# A nanobody against a cyanobacterial ribosomal protein S18-alanine N-acetyltransferase

This site asks a binder to cover greasy side chains without stranding the charges among them. The target, a ribosomal protein S18-alanine N-acetyltransferase from Cyanobacteriota, presents strands where tryptophans and isoleucines mingle with glutamates and arginines. Burying the former is generally favorable, while burying the latter strips away water that polar partners must replace.

Target sequence: MNRLEIEPLTAERLSAAVELDRRCLGGLWTLDGYRRELESPNSDLLILQGMGNREQEIDEGALIPNFLLGLGCLWAIADEAHITLLLIHPDYRRQGLGQLLLTELLSSAWRRELRWATLEVRVSNQAAIALYQQFGFETAGRRKRYYQDNGEDALILWRGGLQHPDFSKTLQQWRRVAIDRLQQCNWQVGRDRHMTNS

Starting nanobody: QVQLVESGGGSVQAGGSLRLSCAASGSNFSFDEMGWYRQAPGKQRELVAAIYSEGASFYADFVKGRFTISRDNAKNTVYLQMNSLKPEDTAVYYCKALDDNPRGGPYVPLYWGQGTQVTVSS

Structure prediction before any mutation:
Amino acid sequence: MNRLEIEPLTAERLSAAVELDRRCLGGLWTLDGYRRELESPNSDLLILQGMGNREQEIDEGALIPNFLLGLGCLWAIADEAHITLLLIHPDYRRQGLGQLLLTELLSSAWRRELRWATLEVRVSNQAAIALYQQFGFETAGRRKRYYQDNGEDALILWRGGLQHPDFSKTLQQWRRVAIDRLQQCNWQVGRDRHMTNS
Amino acid sequence: QVQLVESGGGSVQAGGSLRLSCAASGSNFSFDEMGWYRQAPGKQRELVAAIYSEGASFYADFVKGRFTISRDNAKNTVYLQMNSLKPEDTAVYYCKALDDNPRGGPYVPLYWGQGTQVTVSS
């Protein structure tokens, strides 16, 4: 079973974040962009990475793969969490990584006392839309021809109730579901890790 | 430097209407999102409505169709038409604007107005 860690992005992993951005988005954010974002007190950057063991080390002496499995970002703007990135490595989709990453982004929004989460998503991205709907996001509108590469519309999604008294219990339930799904895909998630700085 | 200036606040009786305006001055920016927040005494600032450059809008649940947000991009101005006002709508109303970020970088400047008082008496 492969170990999986979710943690804040660090300066040592900036190049890995840029590579995942290139694979998923064609290079939307630059290295300097990620560095500035890392330094912002109003931004949370979370990464998913596999923790190899010595028997599975197959890359140039590295104990850990040089690539990330996922990258998520939120911006804290007023009382709103703007989810600006939710990237999963293309070869590792449909295993629950997106569910775990979104759960931890919303956990950070809850700890920051934010009341809303919002995002844009391509109208053709049915998998992402379904994921957001499972987390209680609702369609608020549509931005026509929002994406320049192909002229595609974006859906605008909003999720309220982040400070409802039951929301922390809902986060625990979402985390449990994500961990169980990942275990069925041979991922062992670090259960006792504490993300005090995200 | 960008400045947001609210106007249109004042006192009205319950059931009345007010129209707030917020004009951006100091530069000819194109803002991606503009909106209205409010803060009652002793409470946190809370979202009222947001509007995107294409005209799509979002409203907090307590609005319940009583308020309408609109914008005039040529004037860099956002409006809030408030109808059927209730005493619980009494607050300072703040204009918010987010600068246009074409996704070339992670930082988006956030600007706030100084606020305009709305008072609704029973």

Numbering runs sequentially along each chain and follows no antibody scheme. All structures and outcomes here are computed, and none is measured. Mutations are always in the binder, and each variant is compared with the reference, the best design so far.

## CDR2 and the surface around target W158

The variant Y52Q with F58W is predicted to bind far more weakly. In the starting design, these CDR2 aromatics flank the target's W158: Y52 hydrogen-bonds to it and lies against R143 and I156, while F58 covers W116, A140 and W158. Glutamine gives up a ring and tryptophan demands more room. The variant has no reliable pose, so neither explanation can be checked.

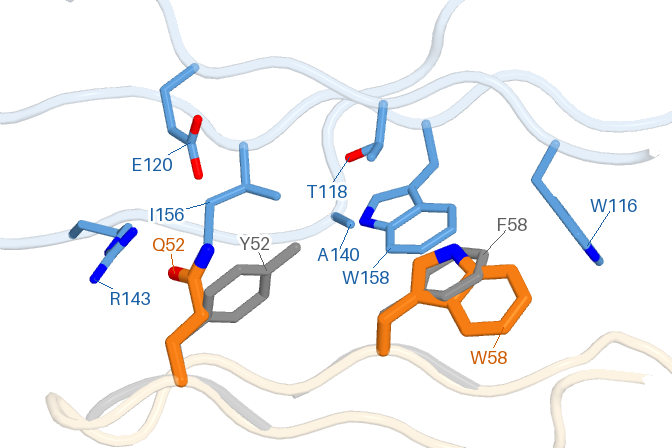
Y52Q and F58W on the earlier pose near target W116, R143 and W158, with old side chains gray, new ones orange and target residues blue. Here and below, any dashes link polar atoms that lie close in one sampled model; some don't hold up in repeat predictions, and the text doesn't count them.

With Y52D and E54F, predicted affinity again falls steeply. The binder's Y52 and E54 both rest on target R143, and E54 forms a salt bridge with it. The mutations effectively exchange the places of ring and acid, and no dependable pose results. Placement may matter as much as composition.

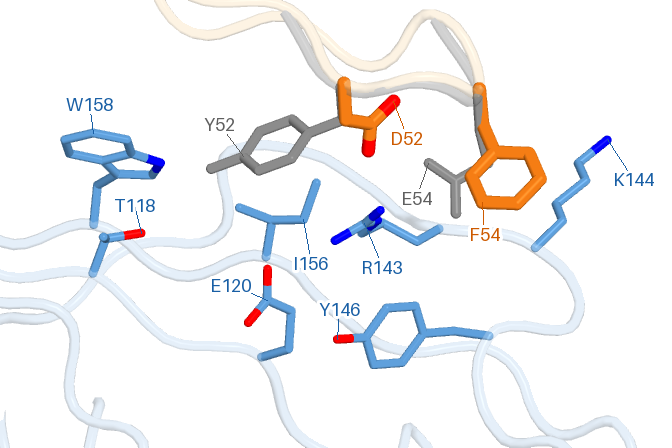
Y52D and E54F, laid onto the earlier pose beside target R143, I156 and W158.

## CDR3 and CDR1 on either side of target E120

G105H with L110F, both in CDR3, ranks lower. Glycine 105 only grazes the target's W29 and W75, and histidine does little more at R36 and W75. Phenylalanine 110 meets target I77 just as leucine did. The added bulk finds no substantial new partner, though the contacts do not show why it should hurt.

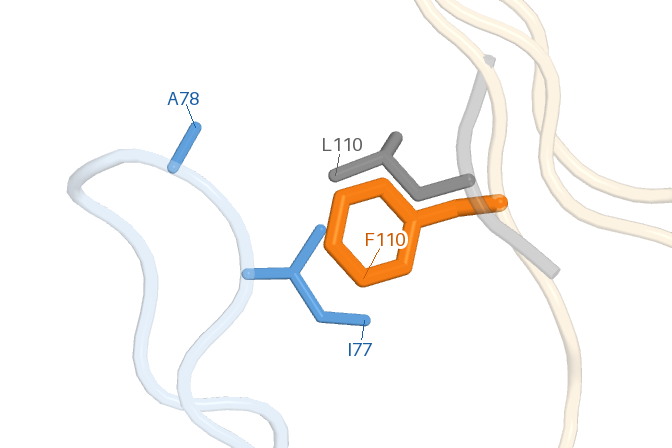
L110F beside target I77 and A78.

D100Y with P102I is predicted to improve binding, and becomes the reference. Neither original CDR3 residue has a lasting contact with the target. Now Y100 packs against target W75, I102 makes a backbone hydrogen bond to W29, and the binder's P106 gains contact with R36. A ring suits the exposed tryptophan, and replacing proline frees a backbone NH and loosens the loop. Either mutation could account for the gain.

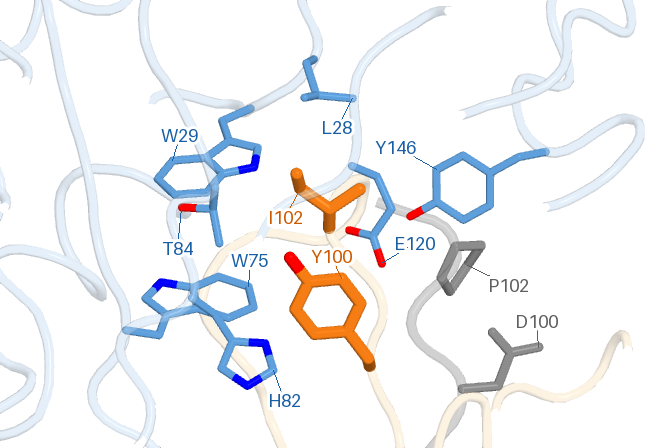
D100Y and P102I near target W29, W75 and H82, with the old binder laid onto the new pose.

For D32E with L110E, the predicted effect is strongly negative. In CDR1, the longer acid keeps the salt bridge to target R143. Glutamate 110 still touches target I77 and adds a hydrogen bond to the backbone of A78. Desolvating a carboxylate beside isoleucine may cost more than that bond repays, or the longer bridge at 32 may be strained.

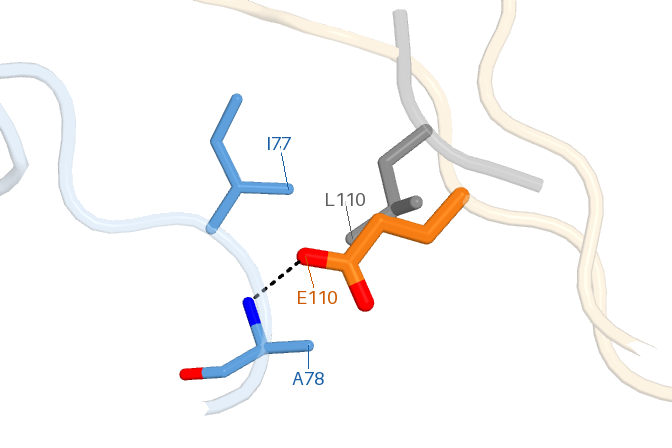
L110E next to target I77 and A78.

D32Y with Y100F ranks far lower. Tyrosine cannot replace the charge that D32 offers target R143, whereas phenylalanine retains the ring that Y100 sets against W75. The lost salt bridge is the likelier cause, but without a trustworthy pose, a role for the Y100 hydroxyl remains open.

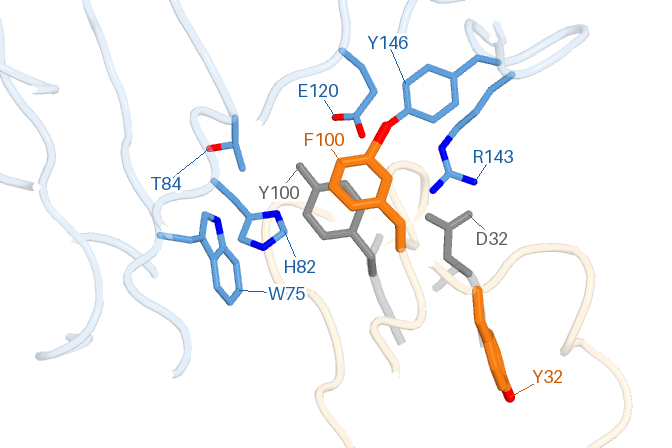
Y100F and D32Y with target W75, H82, E120 and R143.

## CDR3 and the target stretch from L28 to S43

Predicted affinity rises with R103F and Y107E, and both are carried forward. The original CDR3 side chains have no persistent partners. F103 now lies against target L28 and makes a backbone hydrogen bond to R36, while E107 hydrogen-bonds to S40 and N42. Each suits its surroundings: a hydrophobe beside leucine, an acceptor beside polar donors.

The rest of the loop adjusts too. Binder Y100 reaches target I77 as L110 leaves it, and P106 trades target R36 for S43.

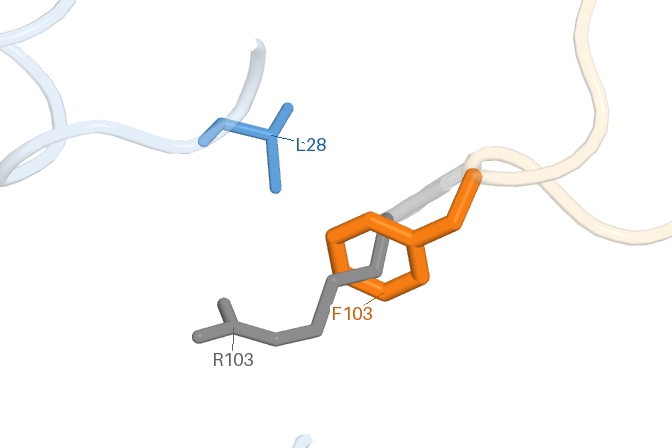
R103F beside target L28.

D99K with G105P is predicted to bind much more weakly. Position 99 in CDR3 stays out of steady contact with either charge. Proline 105 does settle against target R36, but binder I102 loses its packing on W29, P106 leaves S43, and E107 loses its hydrogen bond to S40. These scattered losses suggest a reshaped loop, plausibly because proline restricts the backbone.

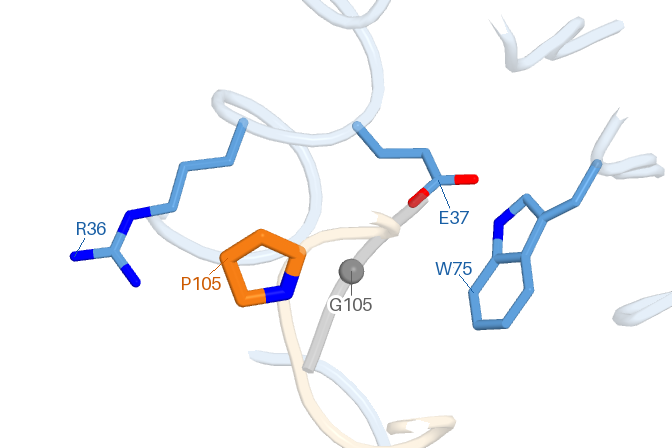
G105P near target R36, E37 and W75.

I102V with G105N also ranks much lower. Valine loses both the packing and the backbone hydrogen bond that I102 has with target W29, and asparagine merely brushes R36 and E37. Binder F103 picks up W29, G104 bonds to R36 and L110 returns to I77, but Y100 leaves I77 and P106 leaves S43 and W75. Even modest substitutions can apparently rearrange this loop.

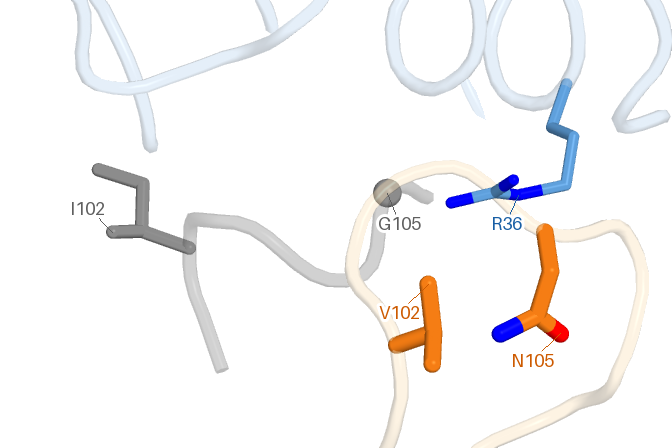
I102V and G105N near target R36, with the old binder laid onto the new pose.

## The charged strands and their aromatic neighbors

E33R with S57T is predicted to bind more tightly, giving a new reference. In CDR1, E33 sits close to the like charge of target E80. Arginine removes that repulsion and forms a salt bridge with E120, although it approaches the positive R143. In CDR2, threonine 57 skims target A140 just as serine did. The charge reversal is the more plausible cause, but it is not tested alone.

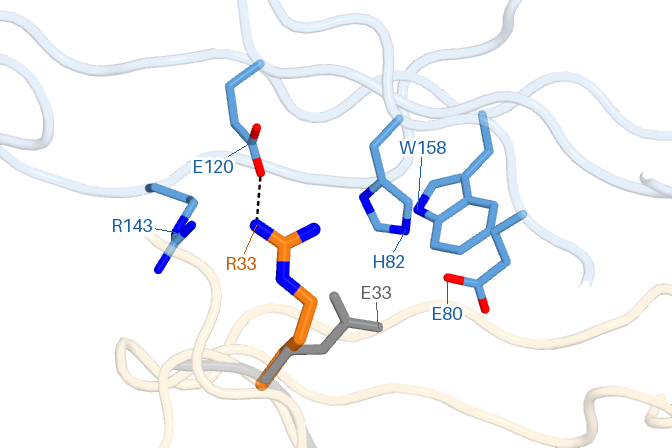
E33R among target E80, H82, E120 and R143.

F58W with V108Y is predicted to impair binding severely. The pose shifts, and position 58 moves from the target's W116, A140 and W158 to I77 and A78. In CDR3, V108 rests on target W75 and I77, whereas tyrosine reaches H82 and T84 and hydrogen-bonds to these, W29 and E120.

Meanwhile, framework L47 loses target W116, framework Y37 stops packing on D79, and F103 loses its bond to R36. The larger residues seem to fit only by displacing the binder, and their new bonds do not compensate.

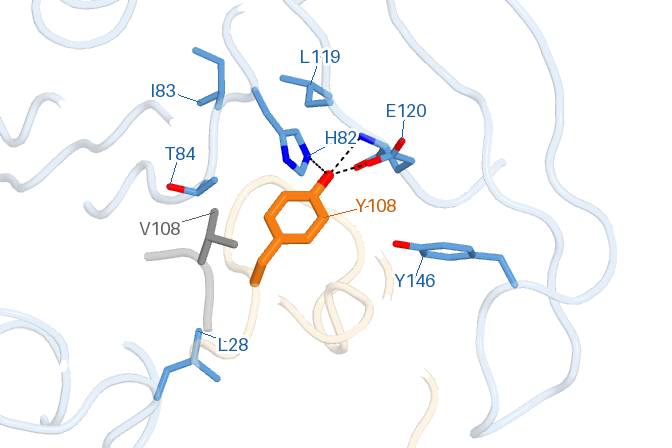
V108Y near target H82, T84 and E120, with the old binder laid onto the new pose.

The predicted effect of N101P with G105H is large and negative. In CDR3, position 101 loses its faint touch on target W75, while histidine 105 packs against R36. Farther away, binder R33 switches its salt bridge from E120 to E80 and contacts W158, and Y37 loses its packing on D79. A change in loop shape may be spreading across the interface.

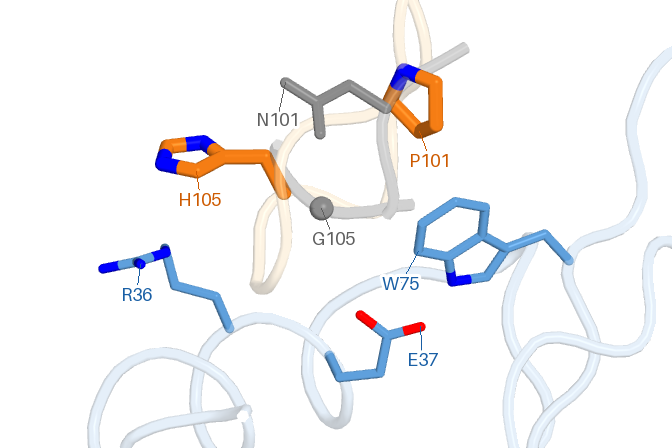
G105H and N101P near target R36, E37 and W75.

With F58V and Y100M, predicted affinity falls. Valine 58 keeps target W158 but no longer reaches W116 or A140. Methionine 100 preserves the tyrosine's contacts with W75, I77 and H82. The reduced coverage at 58 is the visible loss, though a flexible methionine may also pack less well than a ring.

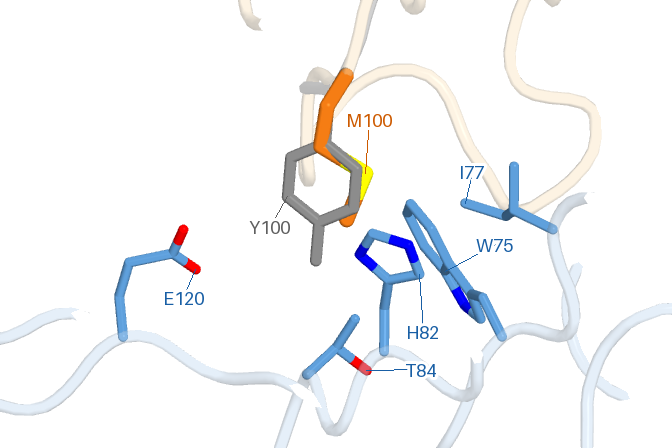
Y100M against target W75, I77 and H82.

## The rims near target R143 and R36

D32W with A56I ranks far below the reference. Tryptophan removes the acid that pairs with target R143. Isoleucine adds branched bulk in CDR2, where alanine lightly touches target R142 and I156. No credible pose emerges, so lost charge pairing and crowding both remain possible causes.

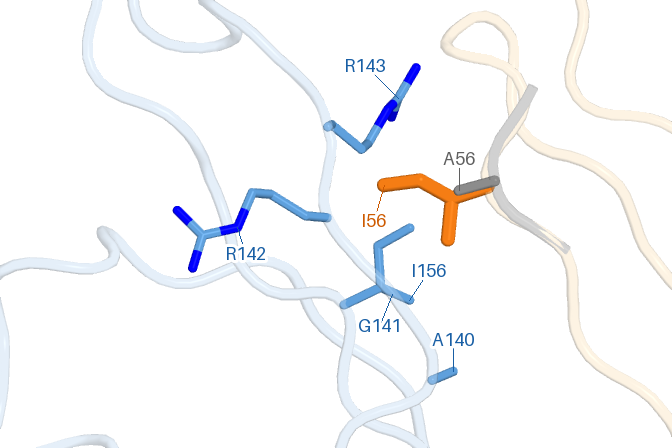
A56I, laid onto the earlier pose near target A140, R142 and I156.

Y52M with G105L is predicted to weaken binding greatly. Methionine is hydrophobic, but lacks the flat ring that Y52 lays on target R143 and I156 and the hydroxyl suited to bonding with W158. Leucine also replaces the flexible glycine in CDR3. As with the other substitutions of Y52, the pose is too uncertain to interpret.

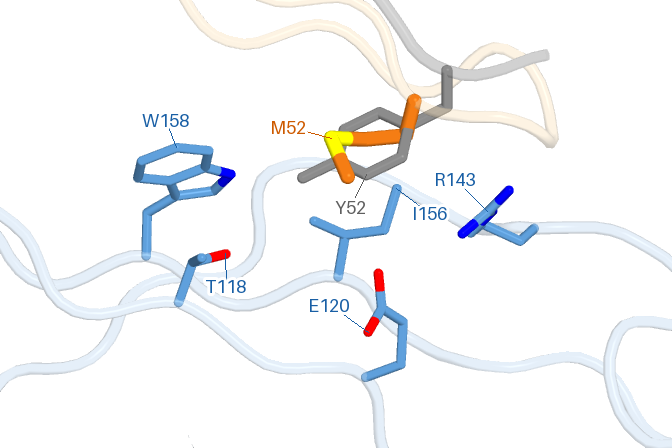
Y52M, laid onto the earlier pose among target R143, I156 and W158.

T57V with G105L ranks lower. Valine 57 skims target A140 as threonine does, and leucine 105 finds no steady partner. Binder F103 loses its backbone bond to R36, R33 moves from E120 to E80 and W158, and Y100 gains a hydrogen bond to H82. Since G105L here still permits a pose, Y52M probably contributes to the previous variant's larger drop.

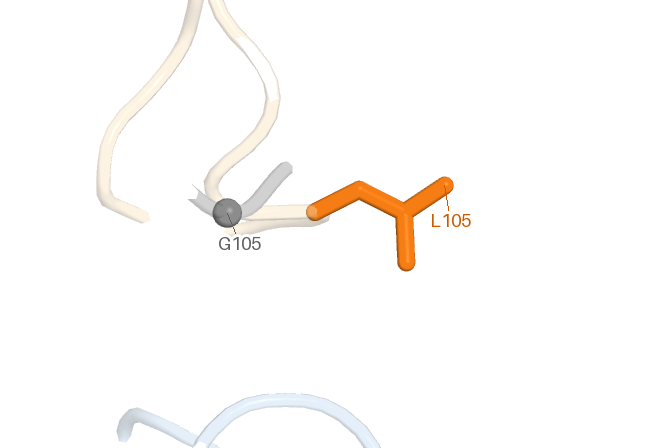
G105L, with the old binder laid onto the new pose and no target residue close enough to draw.

## What this target wants from a binder

The best design carries E33R, S57T, D100Y, P102I, R103F and Y107E. It is predicted to bind far more tightly than the start, with a confidently modelled interface.

Final nanobody: QVQLVESGGGSVQAGGSLRLSCAASGSNFSFDRMGWYRQAPGKQRELVAAIYSEGATFYADFVKGRFTISRDNAKNTVYLQMNSLKPEDTAVYYCKALDYNIFGGPEVPLYWGQGTQVTVSS

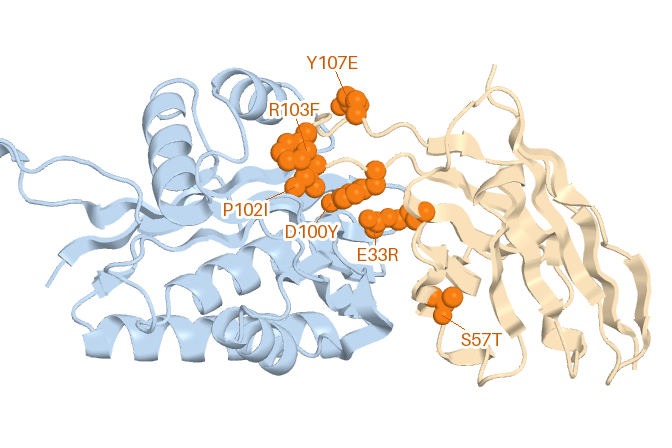
The final complex, with the target pale blue, the binder pale orange and side chains that differ from the start as orange spheres.

The predictions favor aromatics of the original size around target W158: tyrosine at binder position 52 and phenylalanine at 58, supported by L47. They favor complementary charges, with D32 and E54 facing target R143, R33 facing E120, and K96 facing E80. Framework Y37 adds hydrogen bonds to target D79 and E80.

In CDR3, they favor hydrophobic cover for target W75 and I77 from Y100, L98, P106 and a compact V108. I102 and F103 add packing on target T84 and L28 and backbone bonds to W29 and R36, while E107 accepts hydrogen bonds from S40 and N42. The gains come largely where residues were idle or faced a like charge.

The predictions argue against replacing D32 or Y52, resizing F58, enlarging V108, or putting an acid or a ring at 110. They also favor glycine at 105, probably for its backbone freedom, since every variant that replaces it ranks lower. All mutations come in pairs, so these individual preferences remain inferences.